User: The target is the protein component of ribonuclease P from Actinomycetota.

Target sequence: MLARGNRMRNSQDFRQTIRSGKRSARPTLVAHVVPGGSGYTSVGFVVSKAVGPAVVRNRVKRRLRHLMRDRIERLPPGSRLVIRALPESARHSASSLCRDLDGALAKCGVL

Starting nanobody: DVQLVESGGGLVQPGGSLRLSCAASGFTISDYFMGWFRQAPGKEREFIGAIRPGSDKAYYAVSEKGRFTISRDNSKNTLYLQMNSLRPEDTAVYYCAAYRPGRGRGGGERWPYWGQGTLVTVSS

Predicted complex (target, then binder):
């Protein structure tokens, strides 16, 4: 589970990360990444109703939180990330999400 | 035991260039994230960029527009910051920092090791 100190909560942080961050789109997700900084690394998740009903959205969000927990220590310290789930994330396996996440983070230069 | 010592700061004219060095002792820099920060008078410390462990590719703050280049020489255990096209707004104390990734504490920890800083003044 992704630690509370690593969870993005501020709407301004979401907006700034999406607007200013490096972007990489994959079939199941889009990553927005601001690499490095002096503070703690924080990760936000966007899972809209287009992904599915609440049960499905919660499952996708939990999978993405789990995947990010395992990667937090490899990211540059102080990074800010927003991971947006796309509708295809509901129809793909956890391994497909893992591949897309790693590809997106690598393209953004942080993995 | 861990030490970082910056050098190479000084007075330089606008448009000039300067190379900063950060000599590390007590650890091997290739095992660490090695980064550069700066702090202008009355401002918060600002991230410039860093190099990740095991790589020679640097990454930079989103605001950085390509005037600065970070490199390292593992044989000298030294990190460098090449600064070109300097402007008065670049006047600041420049710090190097080091972070070794740890299990379960990556990104959730602040940079633990810092040098004392070197002053760069850009003025006509």
């Amino acid at each position: 589970m992704l630690a509370r100190g690593n969870r993005m909560r501020n709407s301004q942080d979401f907006r700034q990360t999406i607007r200013s961050g490096k972007r990489s789109a994959r079939p199941t997700l889009v990553a927005h990444v601001v690499p490095g900084g002096s503070g703690y690394t924080s990760v936000g998740f966007v899972v809209s109703k287009a992904v599915g009903p609440a049960v499905v959205r919660n499952r996708v969000k939990r999978r993405l939180r789990h995947l990010m927990r395992d990667r937090i220590e490899r990211l540059p310290p102080g990074s800010r990330l927003v991971i947006r789930a796309l509708p295809e994330s509901a129809r793909h396996s956890a391994s497909s999400l893992c591949r897309d996440l790693d590809g997106a983070l690598a393209k953004c230069g942080v993995l | 035991d861990v030490q970082l010592v910056e050098s190479g700061g000084g007075l330089v004219q606008p448009g000039g260039s300067l190379r900063l060095s950060c000599a590390a002792s007590g650890f091997t820099i290739s095992d660490y994230f090695m980064g550069w920060f700066r702090q202008a008078p009355g401002k918060e410390r600002e991230f410039i960029g860093a190099i990740r462990p095991g790589s020679d590719k640097a990454y930079y703050a989103v605001s950085e527009k390509g005037r600065f280049t970070i490199s390292r020489d593992n044989s000298k255990n030294t990190l460098y910051l090449q600064m070109n096209s300097l402007r008065p707004e670049d006047t600041a104390v420049y710090y190097c920092a080091a972070y070794r990734p740890g299990r379960g504490r990556g990104g959730g920890e602040r940079w633990p090791y810092w040098g004392q800083g070197t002053l760069v003044t850009v003025s006509s």

Where does the nanobody sit?

Expert: Mainly against the target's loops at Pro35 to Tyr40, Leu75 to Pro77 and Gly109 to Leu111, beside helical Glu73 and Arg74. Numbering is sequential along each chain, with no antibody scheme. All structures and binding effects here are computed rather than measured.

User: Does G106Y make a better or a worse binder?

Expert: Neither; it is predicted to stay comparable. Gly106 in the binder's CDR3 grazes target Ile72 and Glu73, while tyrosine finds no steady partner. Binder Arg52 also loses its packing against target Leu111. The starting design remains the incumbent.

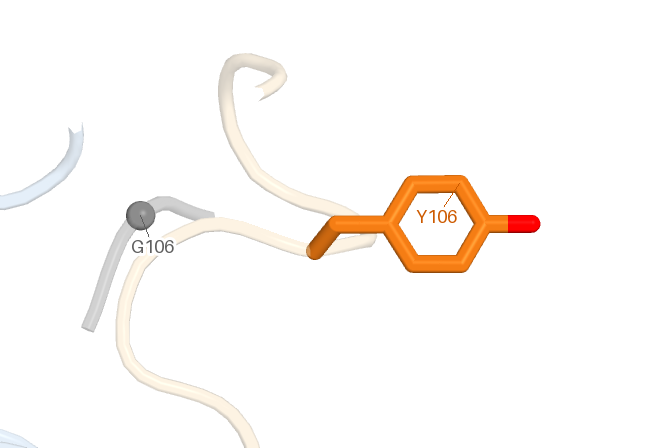
G106Y, with the old binder laid onto the new pose, the old side chain gray and the new orange; target residues, otherwise blue, are too distant to draw. Throughout, dashed lines are the polar contacts of just the one model drawn; the text counts only contacts that most of the models share.

User: Is the G108E variant a stronger binder?

Expert: No, it is expected to bind about as well. This CDR3 glycine brushes target Asn6, Tyr40, Thr41 and Ile72. Glutamate shifts toward Ala3 and Gly5, but its contacts are just as faint.

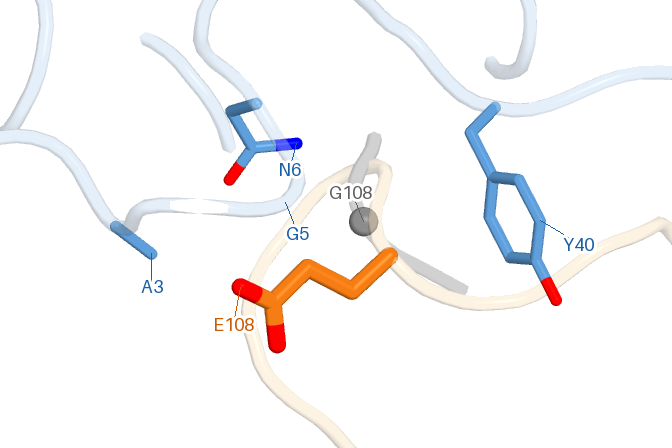
G108E beside target Ala3, Gly5, Asn6 and Tyr40.

User: Would it bind better or worse after R52G?

Expert: Neither, the prediction is similar. Arg52 in CDR2 hydrogen-bonds to the backbone of target Arg74 and Val110 and rests against Leu111. Glycine gives all that up, suggesting those contacts bring little net benefit.

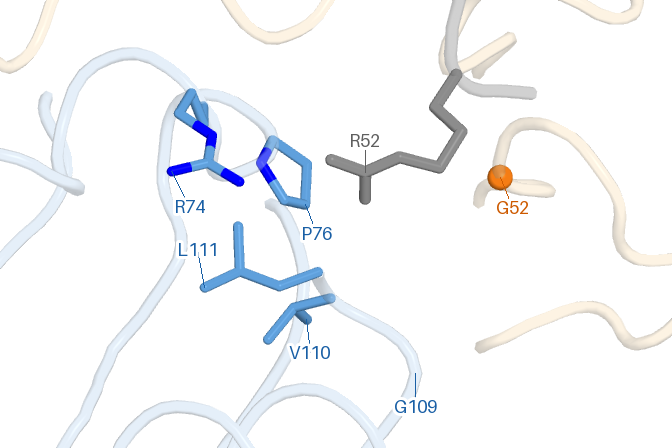
R52G with target Arg74, Pro76, Val110 and Leu111.

User: How would you assess R52F?

Expert: Predicted binding stays comparable. Phenylalanine trades arginine's hydrogen bonds for packing against target Pro76 and Val110. Binder Lys57 and Trp111 also gain contact with target Gly109 and Ser38, respectively.

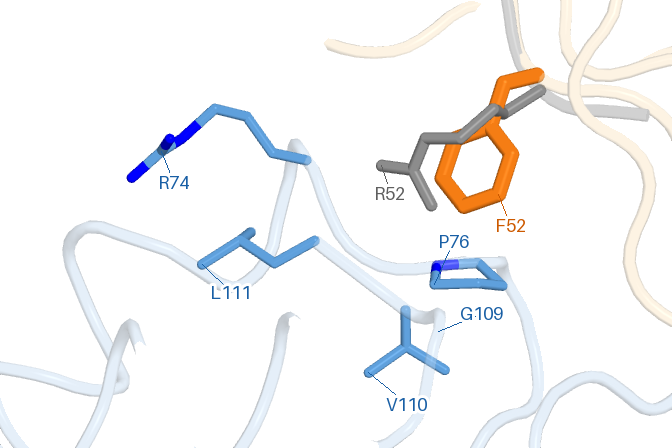
R52F with target Arg74, Pro76, Val110 and Leu111.

User: Is the R52Y variant stronger?

Expert: No, it is modelled as about equal. Tyrosine keeps only the bond to target Arg74's backbone. Binder Trp111 gains target Ser38, while binder Phe33 loses target Leu75. Position 52 appears tolerant, and arginine stays.

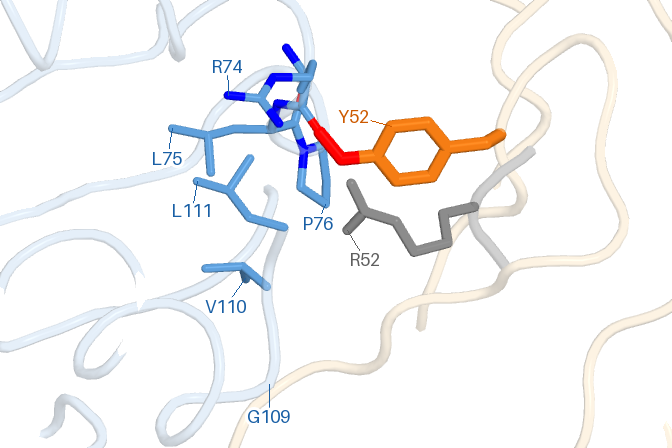
R52Y with target Arg74, Leu75, Pro76 and Val110.

User: Better or worse after Y99V?

Expert: Neither, similar binding is expected. Both side chains at this CDR3 position lie against target Pro77, so a smaller nonpolar group seems sufficient. Binder Val62 also picks up target Lys22.

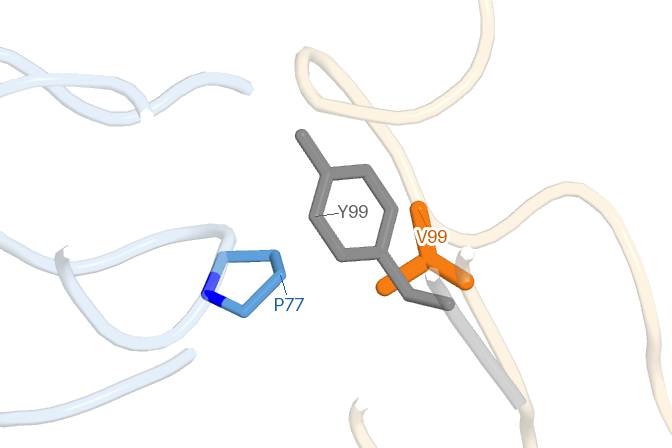
Y99V beside target Pro77.

User: Does R103N help or hurt?

Expert: Neither, in the prediction. This CDR3 position has no lasting target contact as arginine or asparagine, which may explain why the charge is dispensable.

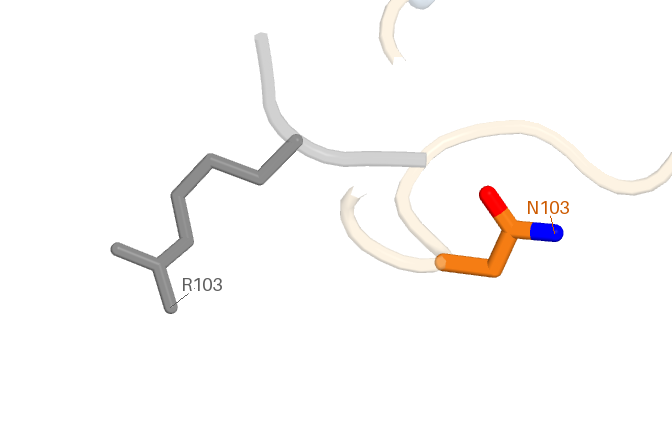
R103N, with the old binder overlaid on the new pose and no target residue within drawing range.

User: Is the variant combining F33N and G108A stronger?

Expert: No, it is predicted to be weaker. Phe33 in CDR1 covers target Leu75, Pro76 and Pro77, whereas binder Gly108 only skims the surface. The variant cannot be placed reliably, so its contacts are unknown. Losing a ring over that nonpolar patch is a plausible cause, but neither swap is tested alone.

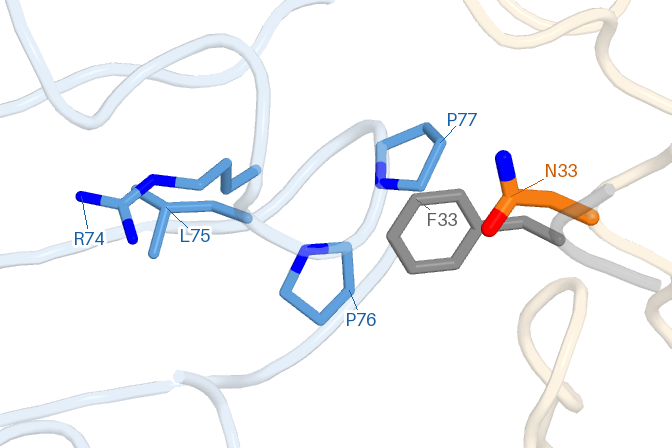
F33N with target Arg74, Leu75, Pro76 and Pro77.

User: Would binding be better or worse with G102R?

Expert: Neither, it is expected to be similar. Like glycine, arginine at this CDR3 position only grazes target Glu73, despite their opposite charges.

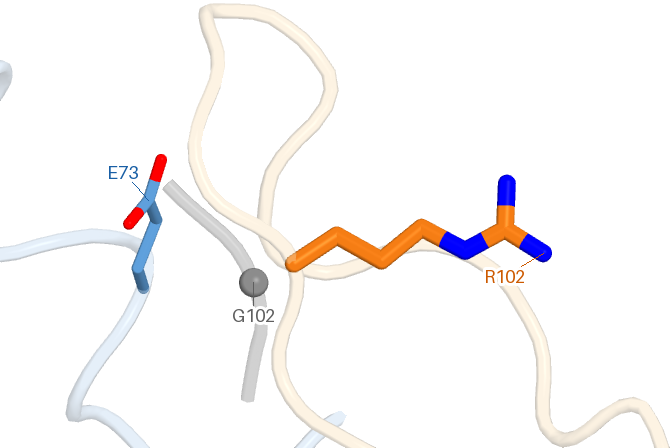
G102R beside target Glu73.

User: What is your assessment of G106D?

Expert: Computed binding stays comparable. The binder's glycine brushes target Ile72 and Glu73, and aspartate touches Ala3, Asn6 and Glu73 just as lightly.

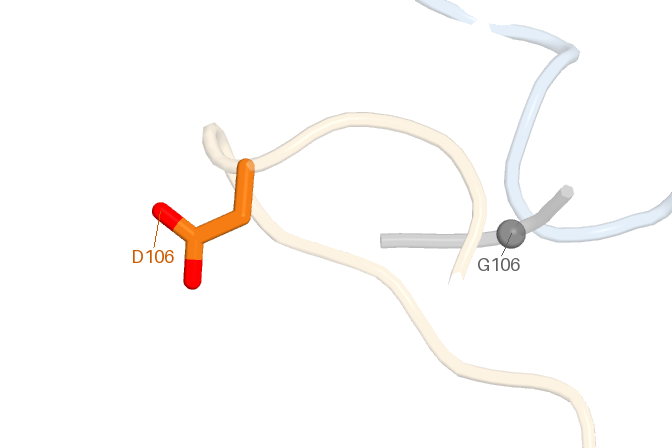
G106D, with the old binder overlaid on the new pose and no target residue near enough to draw.

User: Do G102Y and R105K together make a stronger binder?

Expert: No, the prediction is about the same. Binder Tyr102 settles against target Glu73 and Arg74, where glycine hardly reaches, and binder Lys105 brushes Glu73, where arginine has no steady contact. The added contact does not displace the incumbent.

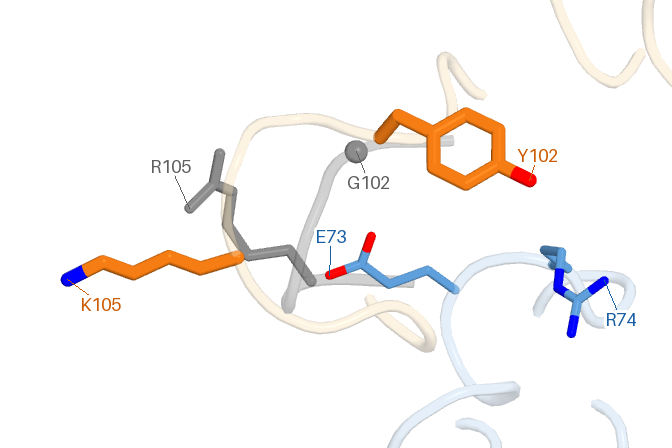
G102Y and R105K with target Glu73 and Arg74.

User: Would it bind better or worse after D56G?

Expert: Better, by prediction, and this variant becomes the incumbent. Neither residue at this CDR2 position holds a target contact, so the contacts don't explain the gain. Glycine may let the loop turn more comfortably.

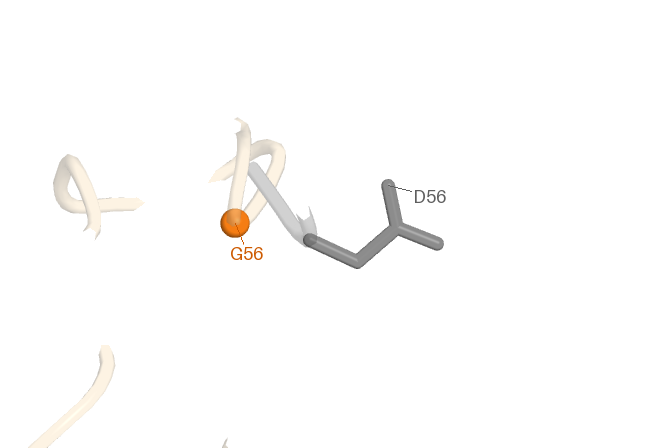
D56G, with no target residue close enough to draw.

User: Does adding A58T make a better or a worse binder?

Expert: A better one, as modelled, so it is carried forward with D56G. Neither alanine nor threonine steadily touches the target. An effect on CDR2's shape is possible, but that is conjecture.

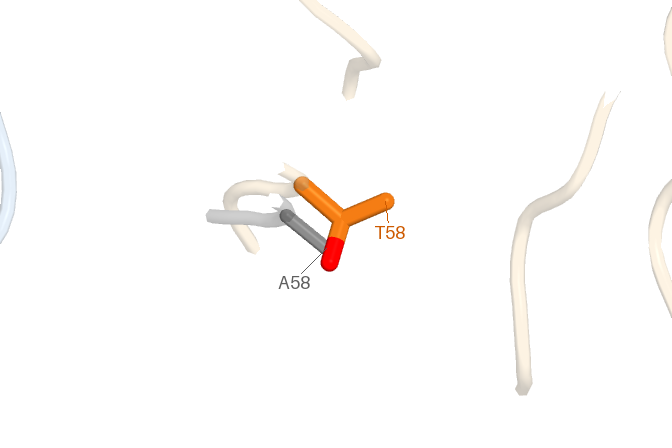
A58T, with no target residue within drawing range.

User: Is the variant with F33W and E109Y stronger?

Expert: Yes, it is predicted to be stronger, and both swaps join the incumbent. Binder Trp33 covers target Leu75, Pro76 and Pro77 as phenylalanine does, and binder Tyr109, like glutamate, only grazes target Tyr40. Binder Val62 gains target Pro35, while binder Gly106 loses a backbone hydrogen bond to target Glu73. The broader ring may fit the prolines better, but neither swap can be credited alone.

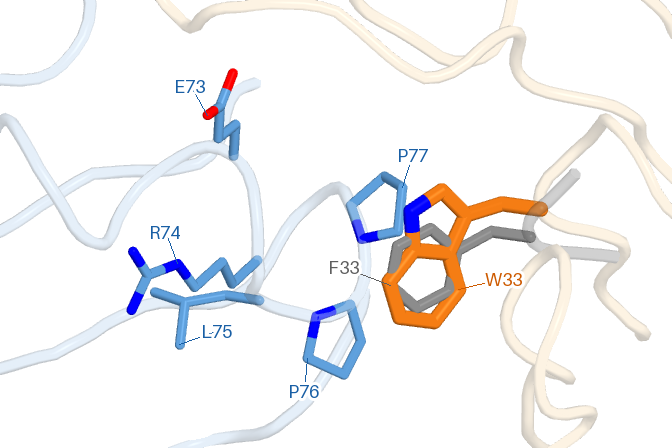
F33W with target Glu73 through Pro77.

User: Better or worse after Y99E?

Expert: Worse, according to the prediction. The binder's glutamate still meets target Pro77, but a charged group probably suits that nonpolar ring less well than tyrosine or valine does.

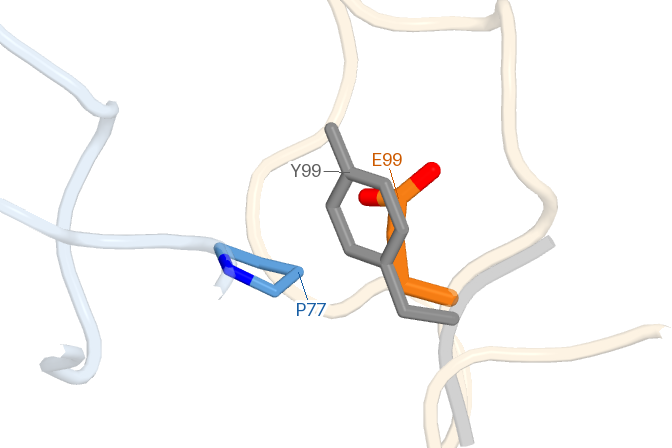
Y99E beside target Pro77.

User: Does W33Y improve or weaken the binder?

Expert: It greatly weakens predicted binding. Tyrosine retains target Leu75, Pro76 and Pro77, and even adds packing against Arg74 and a hydrogen bond to its backbone. However, binder Lys57 loses its bond to target Leu111's backbone, and binder Trp111 loses target Ser38. The smaller, more polar ring may seat the whole binder less well.

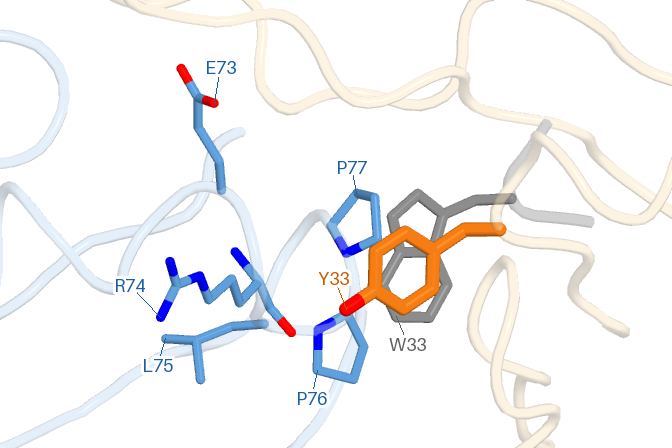
W33Y with target Glu73 through Pro77.

User: Is the Y59W variant a stronger binder?

Expert: No, it is computed to be far weaker. Tyr59 in CDR2 rests on target Pro76, Gly109 and Val110. Tryptophan keeps these, reaches Pro35 and hydrogen-bonds to Gly109's backbone, so the contacts don't account for the drop. Its bulk may be hard to accommodate.

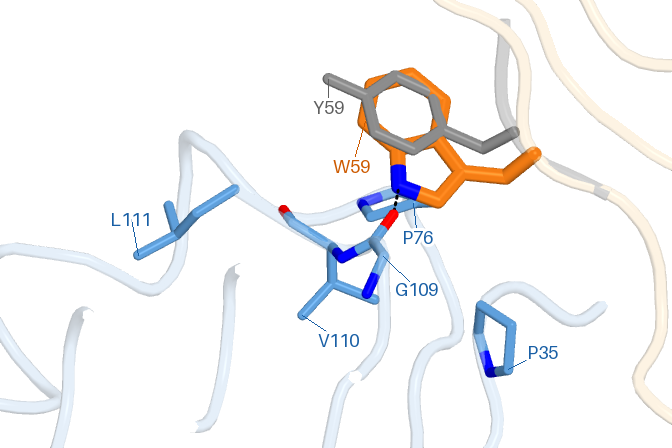
Y59W with target Pro35, Pro76, Gly109 and Val110.

User: Would it bind better or worse after Y99R?

Expert: Worse, as predicted. Arginine keeps the contact with target Pro77, and binder Tyr109 gains hydrogen bonds to the backbone of target Thr41 and Glu73. Yet binder Arg110 and Trp111 lose target Gly39 and Ser38, respectively. Together with Y99E, this suggests that either charge is unwelcome beside Pro77.

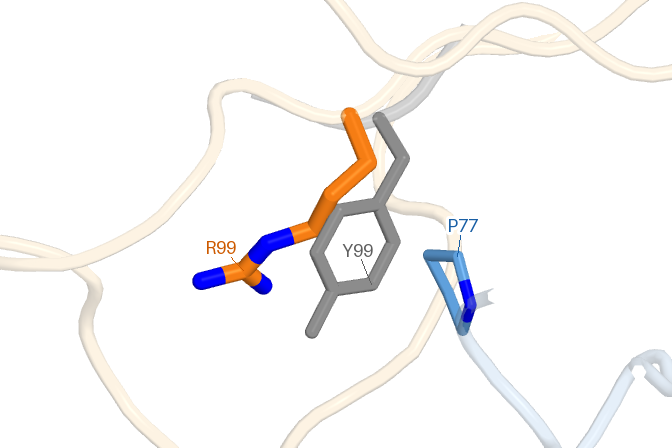
Y99R beside target Pro77.

User: Does G102V make it better or worse?

Expert: Neither; modelled binding stays comparable. The binder's valine, like glycine, only skims target Glu73, and the incumbent stands.

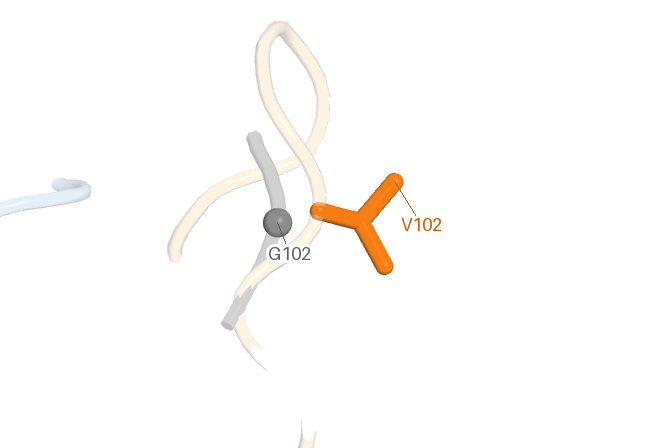
G102V, with no target residue near enough to draw.

User: Which design comes out best overall?

Expert: The one carrying F33W, D56G, A58T and E109Y. It is predicted to bind far better than the start, with a confidently modelled interface.

Final sequence: DVQLVESGGGLVQPGGSLRLSCAASGFTISDYWMGWFRQAPGKEREFIGAIRPGSGKTYYAVSEKGRFTISRDNSKNTLYLQMNSLRPEDTAVYYCAAYRPGRGRGGGYRWPYWGQGTLVTVSS

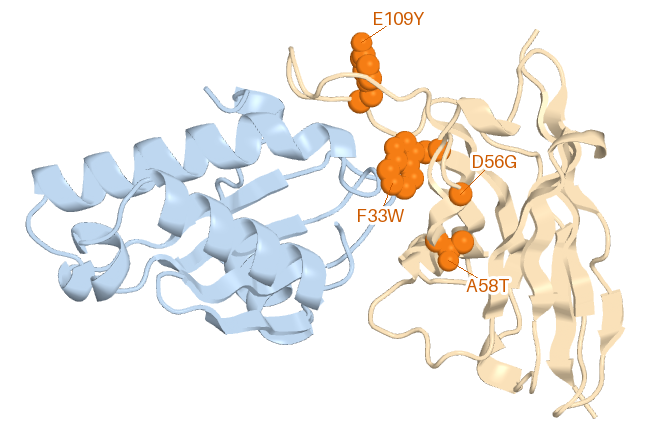
The whole final complex, with the target pale blue, the binder pale orange and the side chains that differ from the start as orange spheres.

User: What does this target want from a binder?

Expert: The predictions favor uncharged, well-fitted side chains around target Leu75, Pro76 and Pro77. On the binder, that means tryptophan at 33, tyrosine at 59 and tyrosine at 99, where valine also serves in the starting design.

Binder Phe37, Phe47, Val62, Arg110, Trp111 and Trp114 cover the target's Pro35 to Tyr40 loop. Binder Trp111 also hydrogen-bonds to the backbone of target Gly37 and Pro77, and binder Lys57 to that of target Leu111. None of these positions is varied, so their preferences are untested.

Away from direct contact, the predictions favor glycine at binder position 56 and threonine at 58, while 52, 102, 103 and 106 are indifferent to the swaps tried. They disfavor charge at 99, tryptophan at 59, and tyrosine or possibly asparagine at 33. Extra contacts alone are no guide, since the largest predicted losses both come with a new hydrogen bond.